Interviewer: A methionine sits on a helix of the target, beside a lysine and one turn from an aspartate. The protein is a BolA family transcriptional regulator from Pseudomonadota, and the binder is a nanobody.

Target sequence: MESNKIEQIIKDGITNCSVKVVDDGFGHYEAEVISDIFKDIGTLDRHKMVFATLGSLVGNEIHALSLKTYTEDEHSN

Starting nanobody: QVQLQESGGGLVQAGGSLRLSCAVSGITVSDNNMYWYRQAPGKQRELVAIIVSKGRTIYADSAKGRFTISRDNTKNTVYLQMDNLKPEDTAVYYCNADSGDDDYWGQGTQVTVSS

A model of the two together, with the target as the first chain:
Amino acid sequence: MESNKIEQIIKDGITNCSVKVVDDGFGHYEAEVISDIFKDIGTLDRHKMVFATLGSLVGNEIHALSLKTYTEDEHSN
Amino acid sequence: QVQLQESGGGLVQAGGSLRLSCAVSGITVSDNNMYWYRQAPGKQRELVAIIVSKGRTIYADSAKGRFTISRDNTKNTVYLQMDNLKPEDTAVYYCNADSGDDDYWGQGTQVTVSS
């Protein structure tokens, strides 16, 4: 699956976010997601929010997804 | 044995209002972050609103000023009040909770907004 398709799905599902997705060509992806919507939300729950936008693509089109999630402040430091 | 059950969807004219309910059992709504998502035909699921365990509320831009998430801890129920509805709000609305390593979803309730 194209990395930019994954980026668009996450952007469409999570308000006001910046997304960058890279892949290794074997269905293994790393996504960096930056949004202030993550304020007061723990890392595990942030990851579940991202997974919620991808739905059944995880486990089918996306074999492995590693996440880095930040607020704007967390990312700027 | 965690269950989330949405209700309150239906057909409404543009400009109208609906109140969705999510009855929750097996977990406590005030101990968890609670979410509303929606999914329109042919689109992926999008976040609508969050109420974090501490009570702060967060809204998608499409929902700000029109939708209000709330909870009643004595009924263990989460609500989504939807005002000034528009045809683009037509979707299946899902209640969601994250608890520990688990991810719980309701079956969804259909909201249809006619012009």

How do they meet?

Designer: All structures and outcomes here come from computation, and none is measured. Numbering runs sequentially along each chain, without an antibody scheme. That methionine, M49, lies against the nanobody's Y35 and I50, while CDR3 reaches the target's D45 and K48. CDR2 covers the target's stretch from I37 to I41, and framework residues extend the interface.

Interviewer: The starting nanobody is our parent sequence. What does Y35->L + D103->M do?

Designer: It is predicted to be severely damaging. Y35 in CDR1 rests on the target's M49, whereas D103 in CDR3 has no steady partner. The variant has no reliable placement, so neither mutation can be singled out.

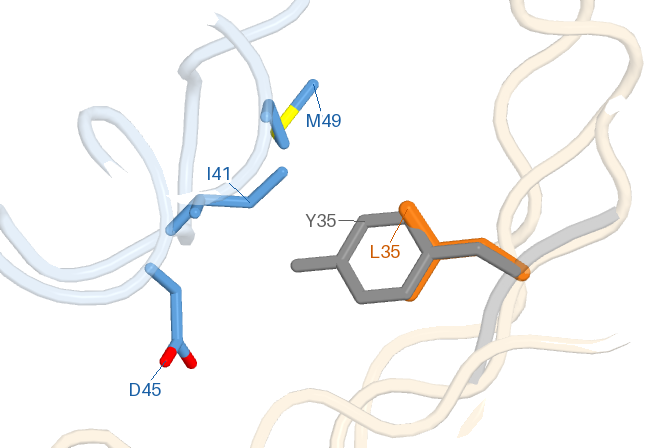
Y35->L is overlaid on the parent pose near I41, D45 and M49, with the old side chain gray, the new one orange and target residues blue. Dashes in these pictures mark polar contacts in a single prediction; only those that persist from model to model count as bonds in the text.

Interviewer: What about V52->K + S53->K + S99->V?

Designer: The prediction is heavily damaging, with no dependable pose. In CDR2, V52 grazes the target's I41 and S53 has no regular contact; in CDR3, S99 brushes the target's K48. Lysine may be a poor neighbor for the nonpolar I41.

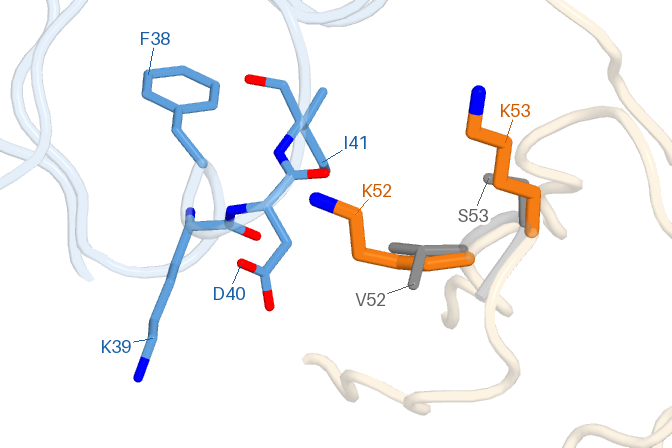
V52->K + S53->K is overlaid on the parent pose near target residues K39, D40 and I41.

Interviewer: And V52->K + I58->V?

Designer: This step is predicted to be very damaging. It shortens the CDR2 side chain touching the target's I37 and puts a charge near its I41. The binding mode becomes uncertain, leaving their separate effects unknown.

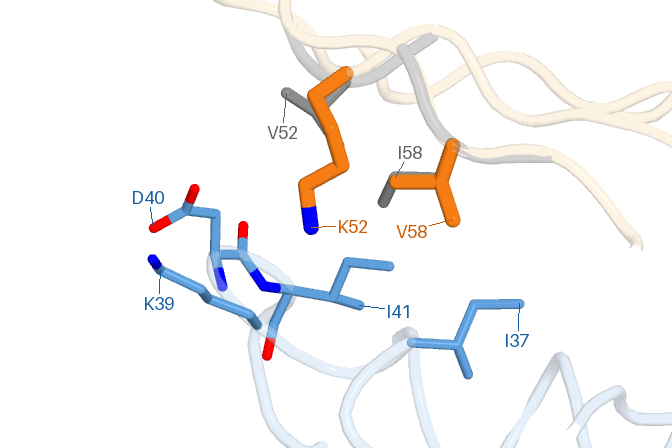
V52->K + I58->V is overlaid on the parent pose near target residues I37, D40 and I41.

Interviewer: How does I50->M + D98->L + G100->Y fare?

Designer: It is predicted to be damaging, though less drastically. In the parent, I50 contacts the target's I41 and M49, D98 lies against its D45 and K48, and the G100 backbone hydrogen-bonds to that lysine. The new pose is unreliable. Tyrosine may disfavor a loop shape that glycine allows.

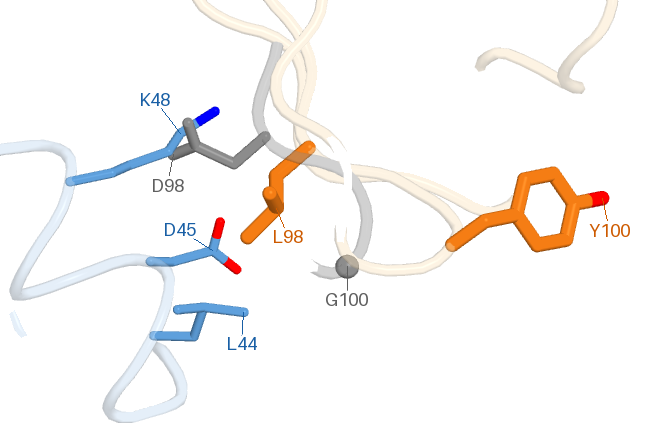
D98->L + G100->Y is shown with target residues L44, D45 and K48.

Interviewer: What happens with I58->A + D101->S + D102->E?

Designer: A large, damaging effect is predicted, and no clear pose emerges. Alanine offers the target's I37 little surface. In CDR3, D101 only skims the target's L44 and K48, and D102 bonds to K48 through its backbone, so contacts say little about those mutations.

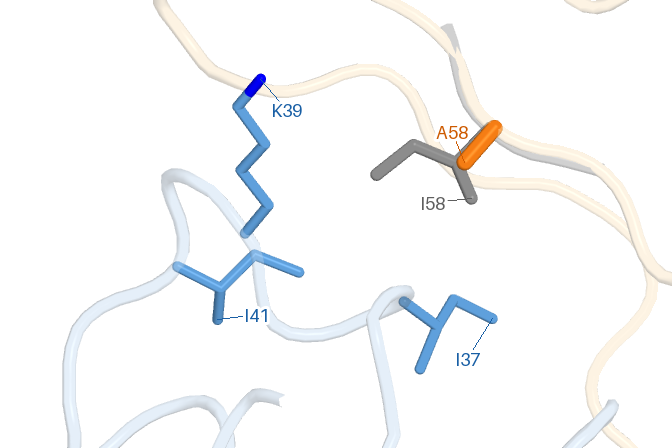
I58->A is overlaid on the parent pose near target residues I37, K39 and I41.

Interviewer: And V52->K + D103->M?

Designer: Together they are predicted to be strongly damaging. Neither original residue makes much contact, yet the placement becomes doubtful. Both mutations recur from earlier setbacks, which casts suspicion on each without isolating either.

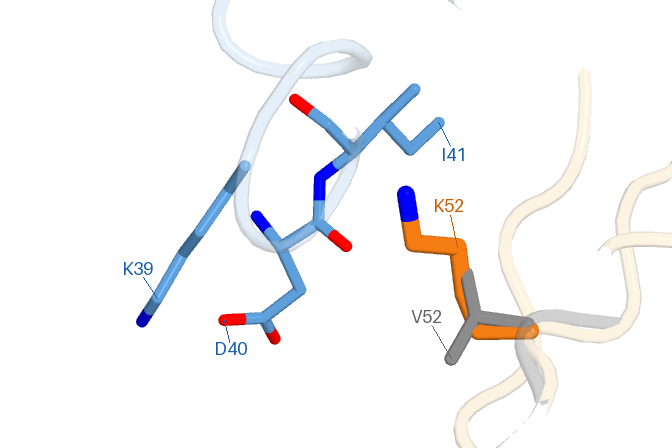
V52->K is overlaid on the parent pose near target residues K39, D40 and I41.

Interviewer: What about V52->M + S99->D + D102->E?

Designer: That is predicted to be badly damaging, with the pose unresolved. Methionine is uncharged, so length might be the trouble beside the target's I41. The two CDR3 mutations near the target's K48 could equally be responsible.

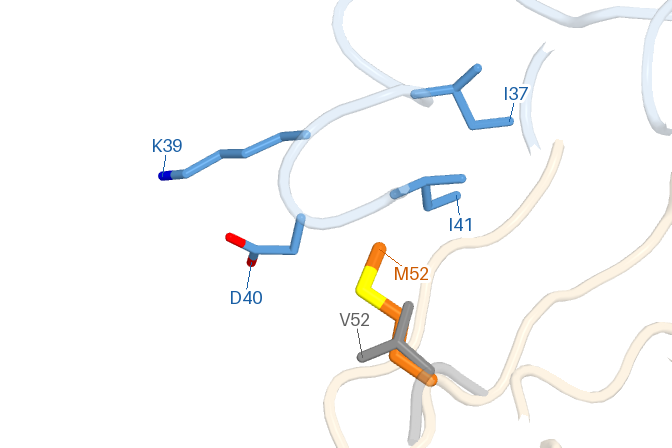
V52->M is overlaid on the parent pose near target residues I37, D40 and I41.

Interviewer: What does R56->G + D98->G do?

Designer: It is predicted to be severely damaging. R56 in CDR2 forms a salt bridge with the target's D40, leans on its K39 and hydrogen-bonds to that residue's backbone. Glycine has no side chain for this, or for covering the target's D45 and K48 from position 98. No trustworthy pose remains.

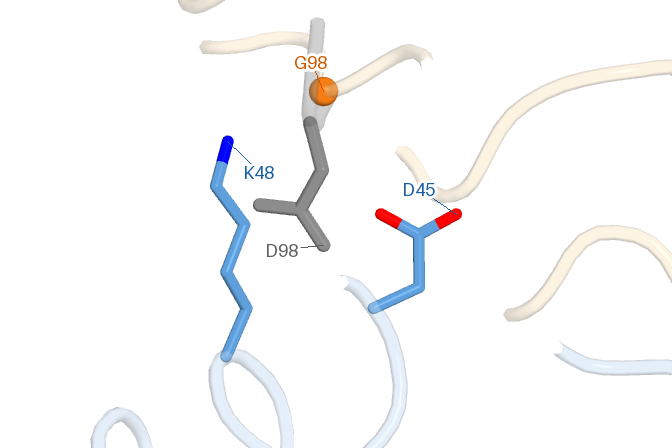
D98->G is shown with target residues D45 and K48.

Interviewer: And I58->W + D98->K?

Designer: Here the prediction is sharply damaging, without a settled placement. Lysine removes the like-charge pairing of D98 with the target's D45, but could create another with its K48. Tryptophan may also crowd the target's I37.

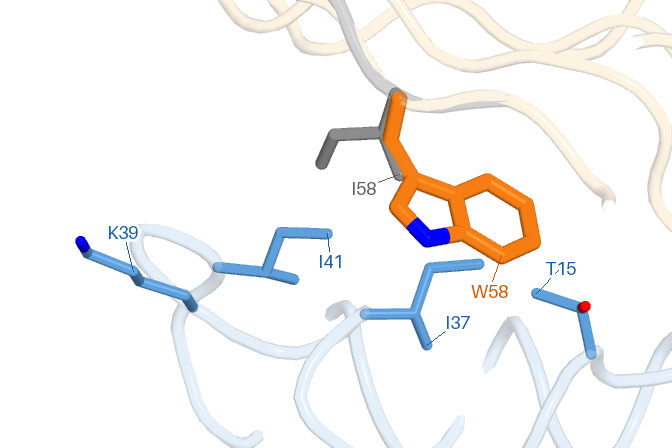
I58->W is overlaid on the parent pose near target residues T15, I37 and I41.

Interviewer: How about D98->K + D101->F?

Designer: The pair is predicted to be very damaging, and its pose is uncertain. It replaces two acids near the target's K48 with a positive charge and a bulky ring. Reversing the charge at 98 seems insufficient where the target presents both signs.

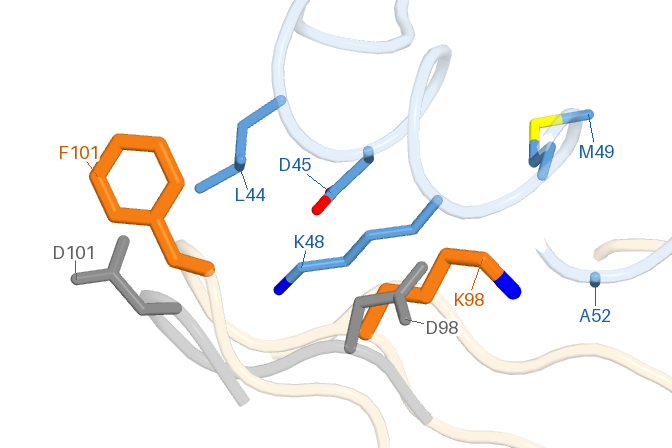
D98->K + D101->F is overlaid on the parent pose near target residues L44, D45 and K48.

Interviewer: What comes of I50->T + D98->P?

Designer: It is predicted to be clearly advantageous and becomes the parent sequence. Proline keeps contact with the target's D45 and K48 without setting acid against acid. The nanobody's Y35 gains a hydrogen bond to D45, and its R56 settles against the target's D40. Threonine only grazes the target's I41, so relieved repulsion is the likelier explanation, though neither mutation is isolated.

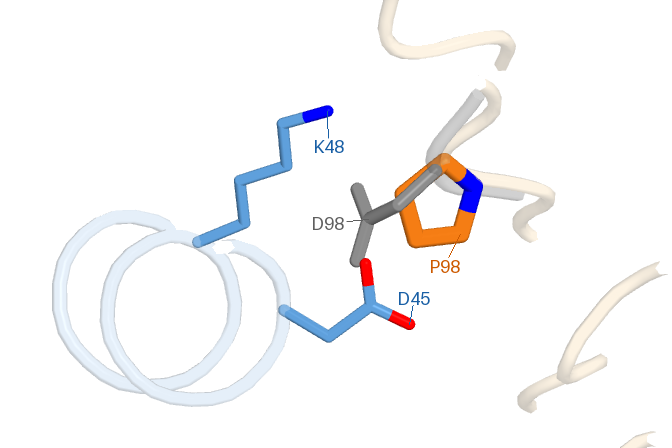
D98->P is shown with target residues D45 and K48.

Interviewer: And Y35->W + I58->F + D103->G?

Designer: This step is predicted to be heavily damaging, with no credible pose. It removes the hydroxyl bonded to the target's D45 and the D103 side chain now touching its K48. The larger rings may also fit poorly against the target's M49 and I37.

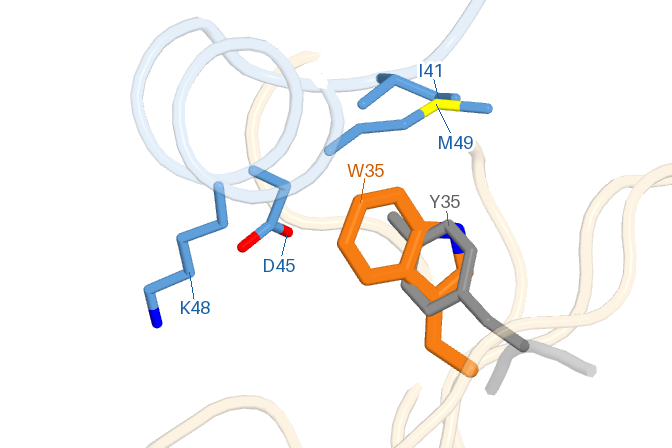
Y35->W is shown with target residues I41, D45, K48 and M49.

Interviewer: What about Y35->L + I58->V + P98->L?

Designer: A plainly advantageous result is predicted, making this the parent sequence. L35 keeps contact with the target's M49 but gives up the bond to its D45, and V58 still meets its I37. R56 loses some contact with the target's D40. L98 covers the target's D45 and K48 and also reaches M49, which may compensate. Each of these residues appears in an earlier damaging step, so the surrounding sequence matters.

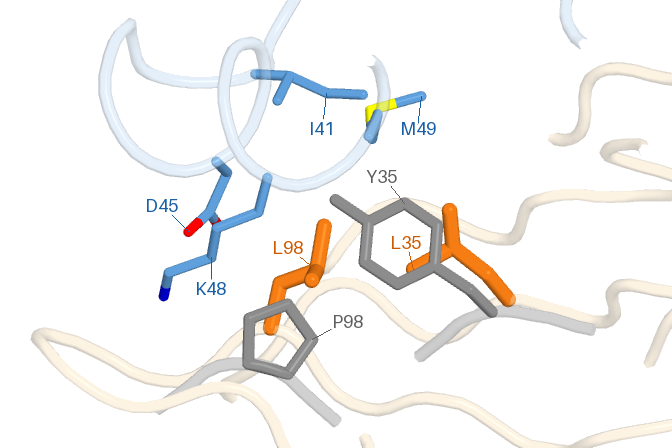
Y35->L + P98->L is shown with target residues D45, K48 and M49.

Interviewer: How does R56->N + Y59->S + L98->Q fare?

Designer: It is predicted to be severely damaging, leaving the placement unclear. Asparagine cannot form a salt bridge with the target's D40, and glutamine puts a polar group near its M49. Y59 in CDR2 only brushes the target's T15, so its loss is harder to interpret.

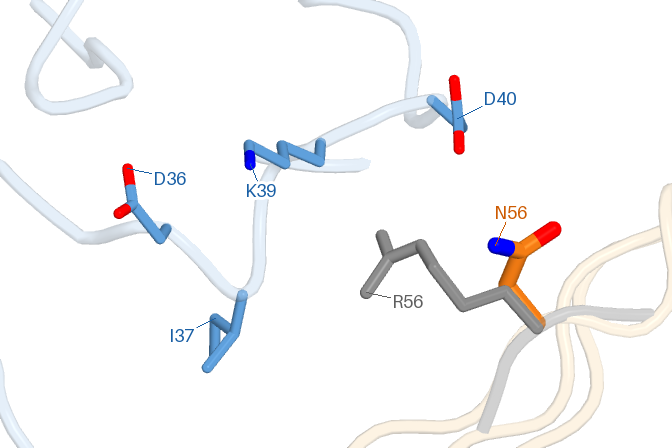
R56->N is overlaid on the parent pose near target residues I37, K39 and D40.

Interviewer: And S99->T + G100->L + D102->G?

Designer: The prediction is strongly damaging, although a pose persists. The T99 backbone gains a hydrogen bond to the target's K48, but positions 100 and 102 lose theirs: L100 has no steady partner and G102 only skims the lysine. Added contact between framework E46 and the target's G13 does not compensate. Glycine at 100 may help the loop turn.

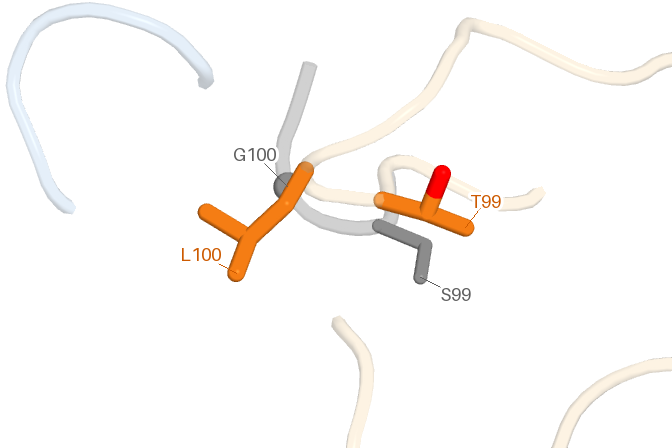
S99->T + G100->L is shown, with no target residue near enough to draw.

Interviewer: What does V29->I + T50->I + D101->G do?

Designer: It is predicted to be distinctly advantageous, and it becomes the parent sequence. The restored I50 lies against the target's I37 and I41, where threonine offered little. The backbones of G100 and G101 now hydrogen-bond to the target's D45, while those of 100 and 102 release its K48. Losing an acid and gaining flexibility may let the loop approach D45. Position 29 in CDR1 has no steady contact before or after.

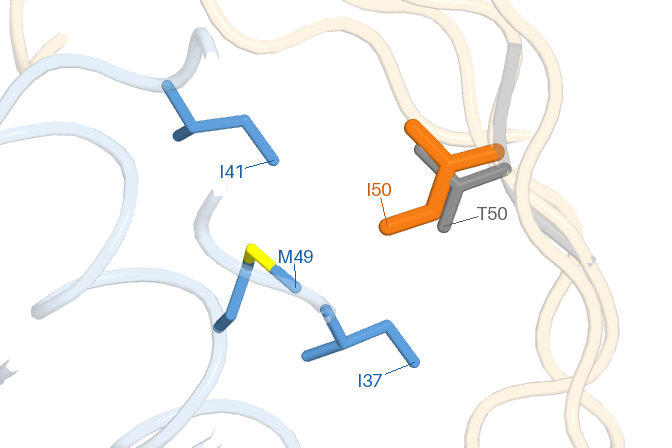
T50->I is shown with target residues I37, I41 and M49.

Interviewer: What about N33->F + K54->V + D103->Y?

Designer: That is predicted to be very damaging, with no dependable pose. It removes the hydrogen bond from N33 in CDR1 to the target's D45, and the salt bridge D103 now makes with its K48. K54 in CDR2 only grazes the target's D40, though its charge may help.

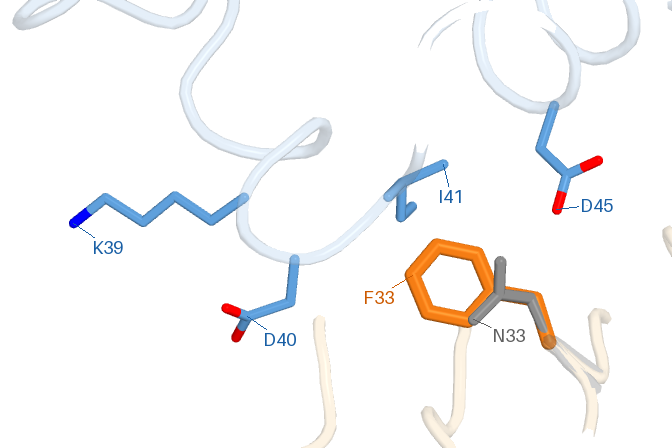
N33->F is overlaid on the parent pose near target residues D40, I41 and D45.

Interviewer: And R56->Y + D103->N?

Designer: A badly damaging outcome is predicted, again with uncertain placement. Both replacements can hydrogen-bond, but neither is charged, so the likely cost is the salt bridges to the target's D40 and K48.

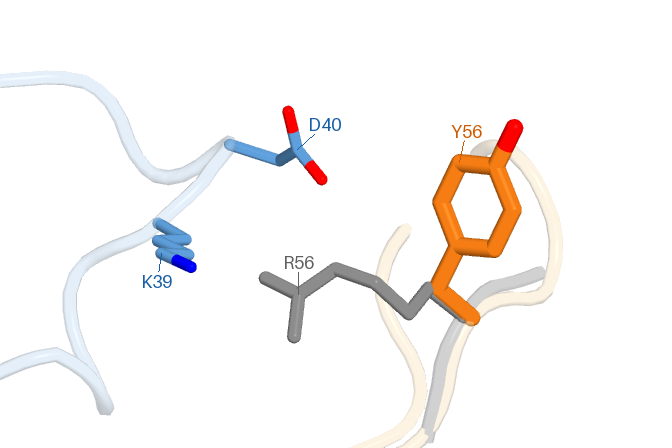
R56->Y is overlaid on the parent pose near target residues K39 and D40.

Interviewer: Which design comes out best overall?

Designer: The one carrying V29->I + Y35->L + I58->V + D98->L + D101->G relative to the start. It is predicted to be far better than the starting nanobody, with a confidently modelled interface.

Final sequence: QVQLQESGGGLVQAGGSLRLSCAVSGITISDNNMLWYRQAPGKQRELVAIIVSKGRTVYADSAKGRFTISRDNTKNTVYLQMDNLKPEDTAVYYCNALSGGDDYWGQGTQVTVSS

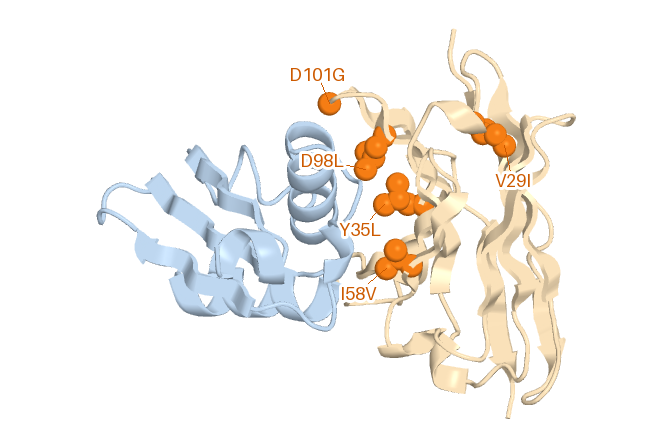
The final complex has the target in pale blue, the binder in pale orange and side chains differing from the start as orange spheres.

Interviewer: What does this target want from a binder?

Designer: The predictions favor moderate-sized nonpolar side chains at the center: L35 and L98 on the target's M49, and I50, V52 and V58 over its I37 and I41. Around these, they favor N33 and the backbones of G100 and G101 bonding to the target's D45, with R56 opposite its D40 and D103 opposite its K48.

The unmutated framework contacts complete the site. The nanobody's Y37 and W105 meet the target's A52, its Q44, E46 and L47 lie along the target's I9 and G13, and its D61 bonds to the target's T15 and N16.

The predictions disfavor charge at 98, long side chains at 52, aromatic rings at 58, bulk at 100 and the loss of either salt bridge. Since every step combines mutations, each of these preferences is an inference.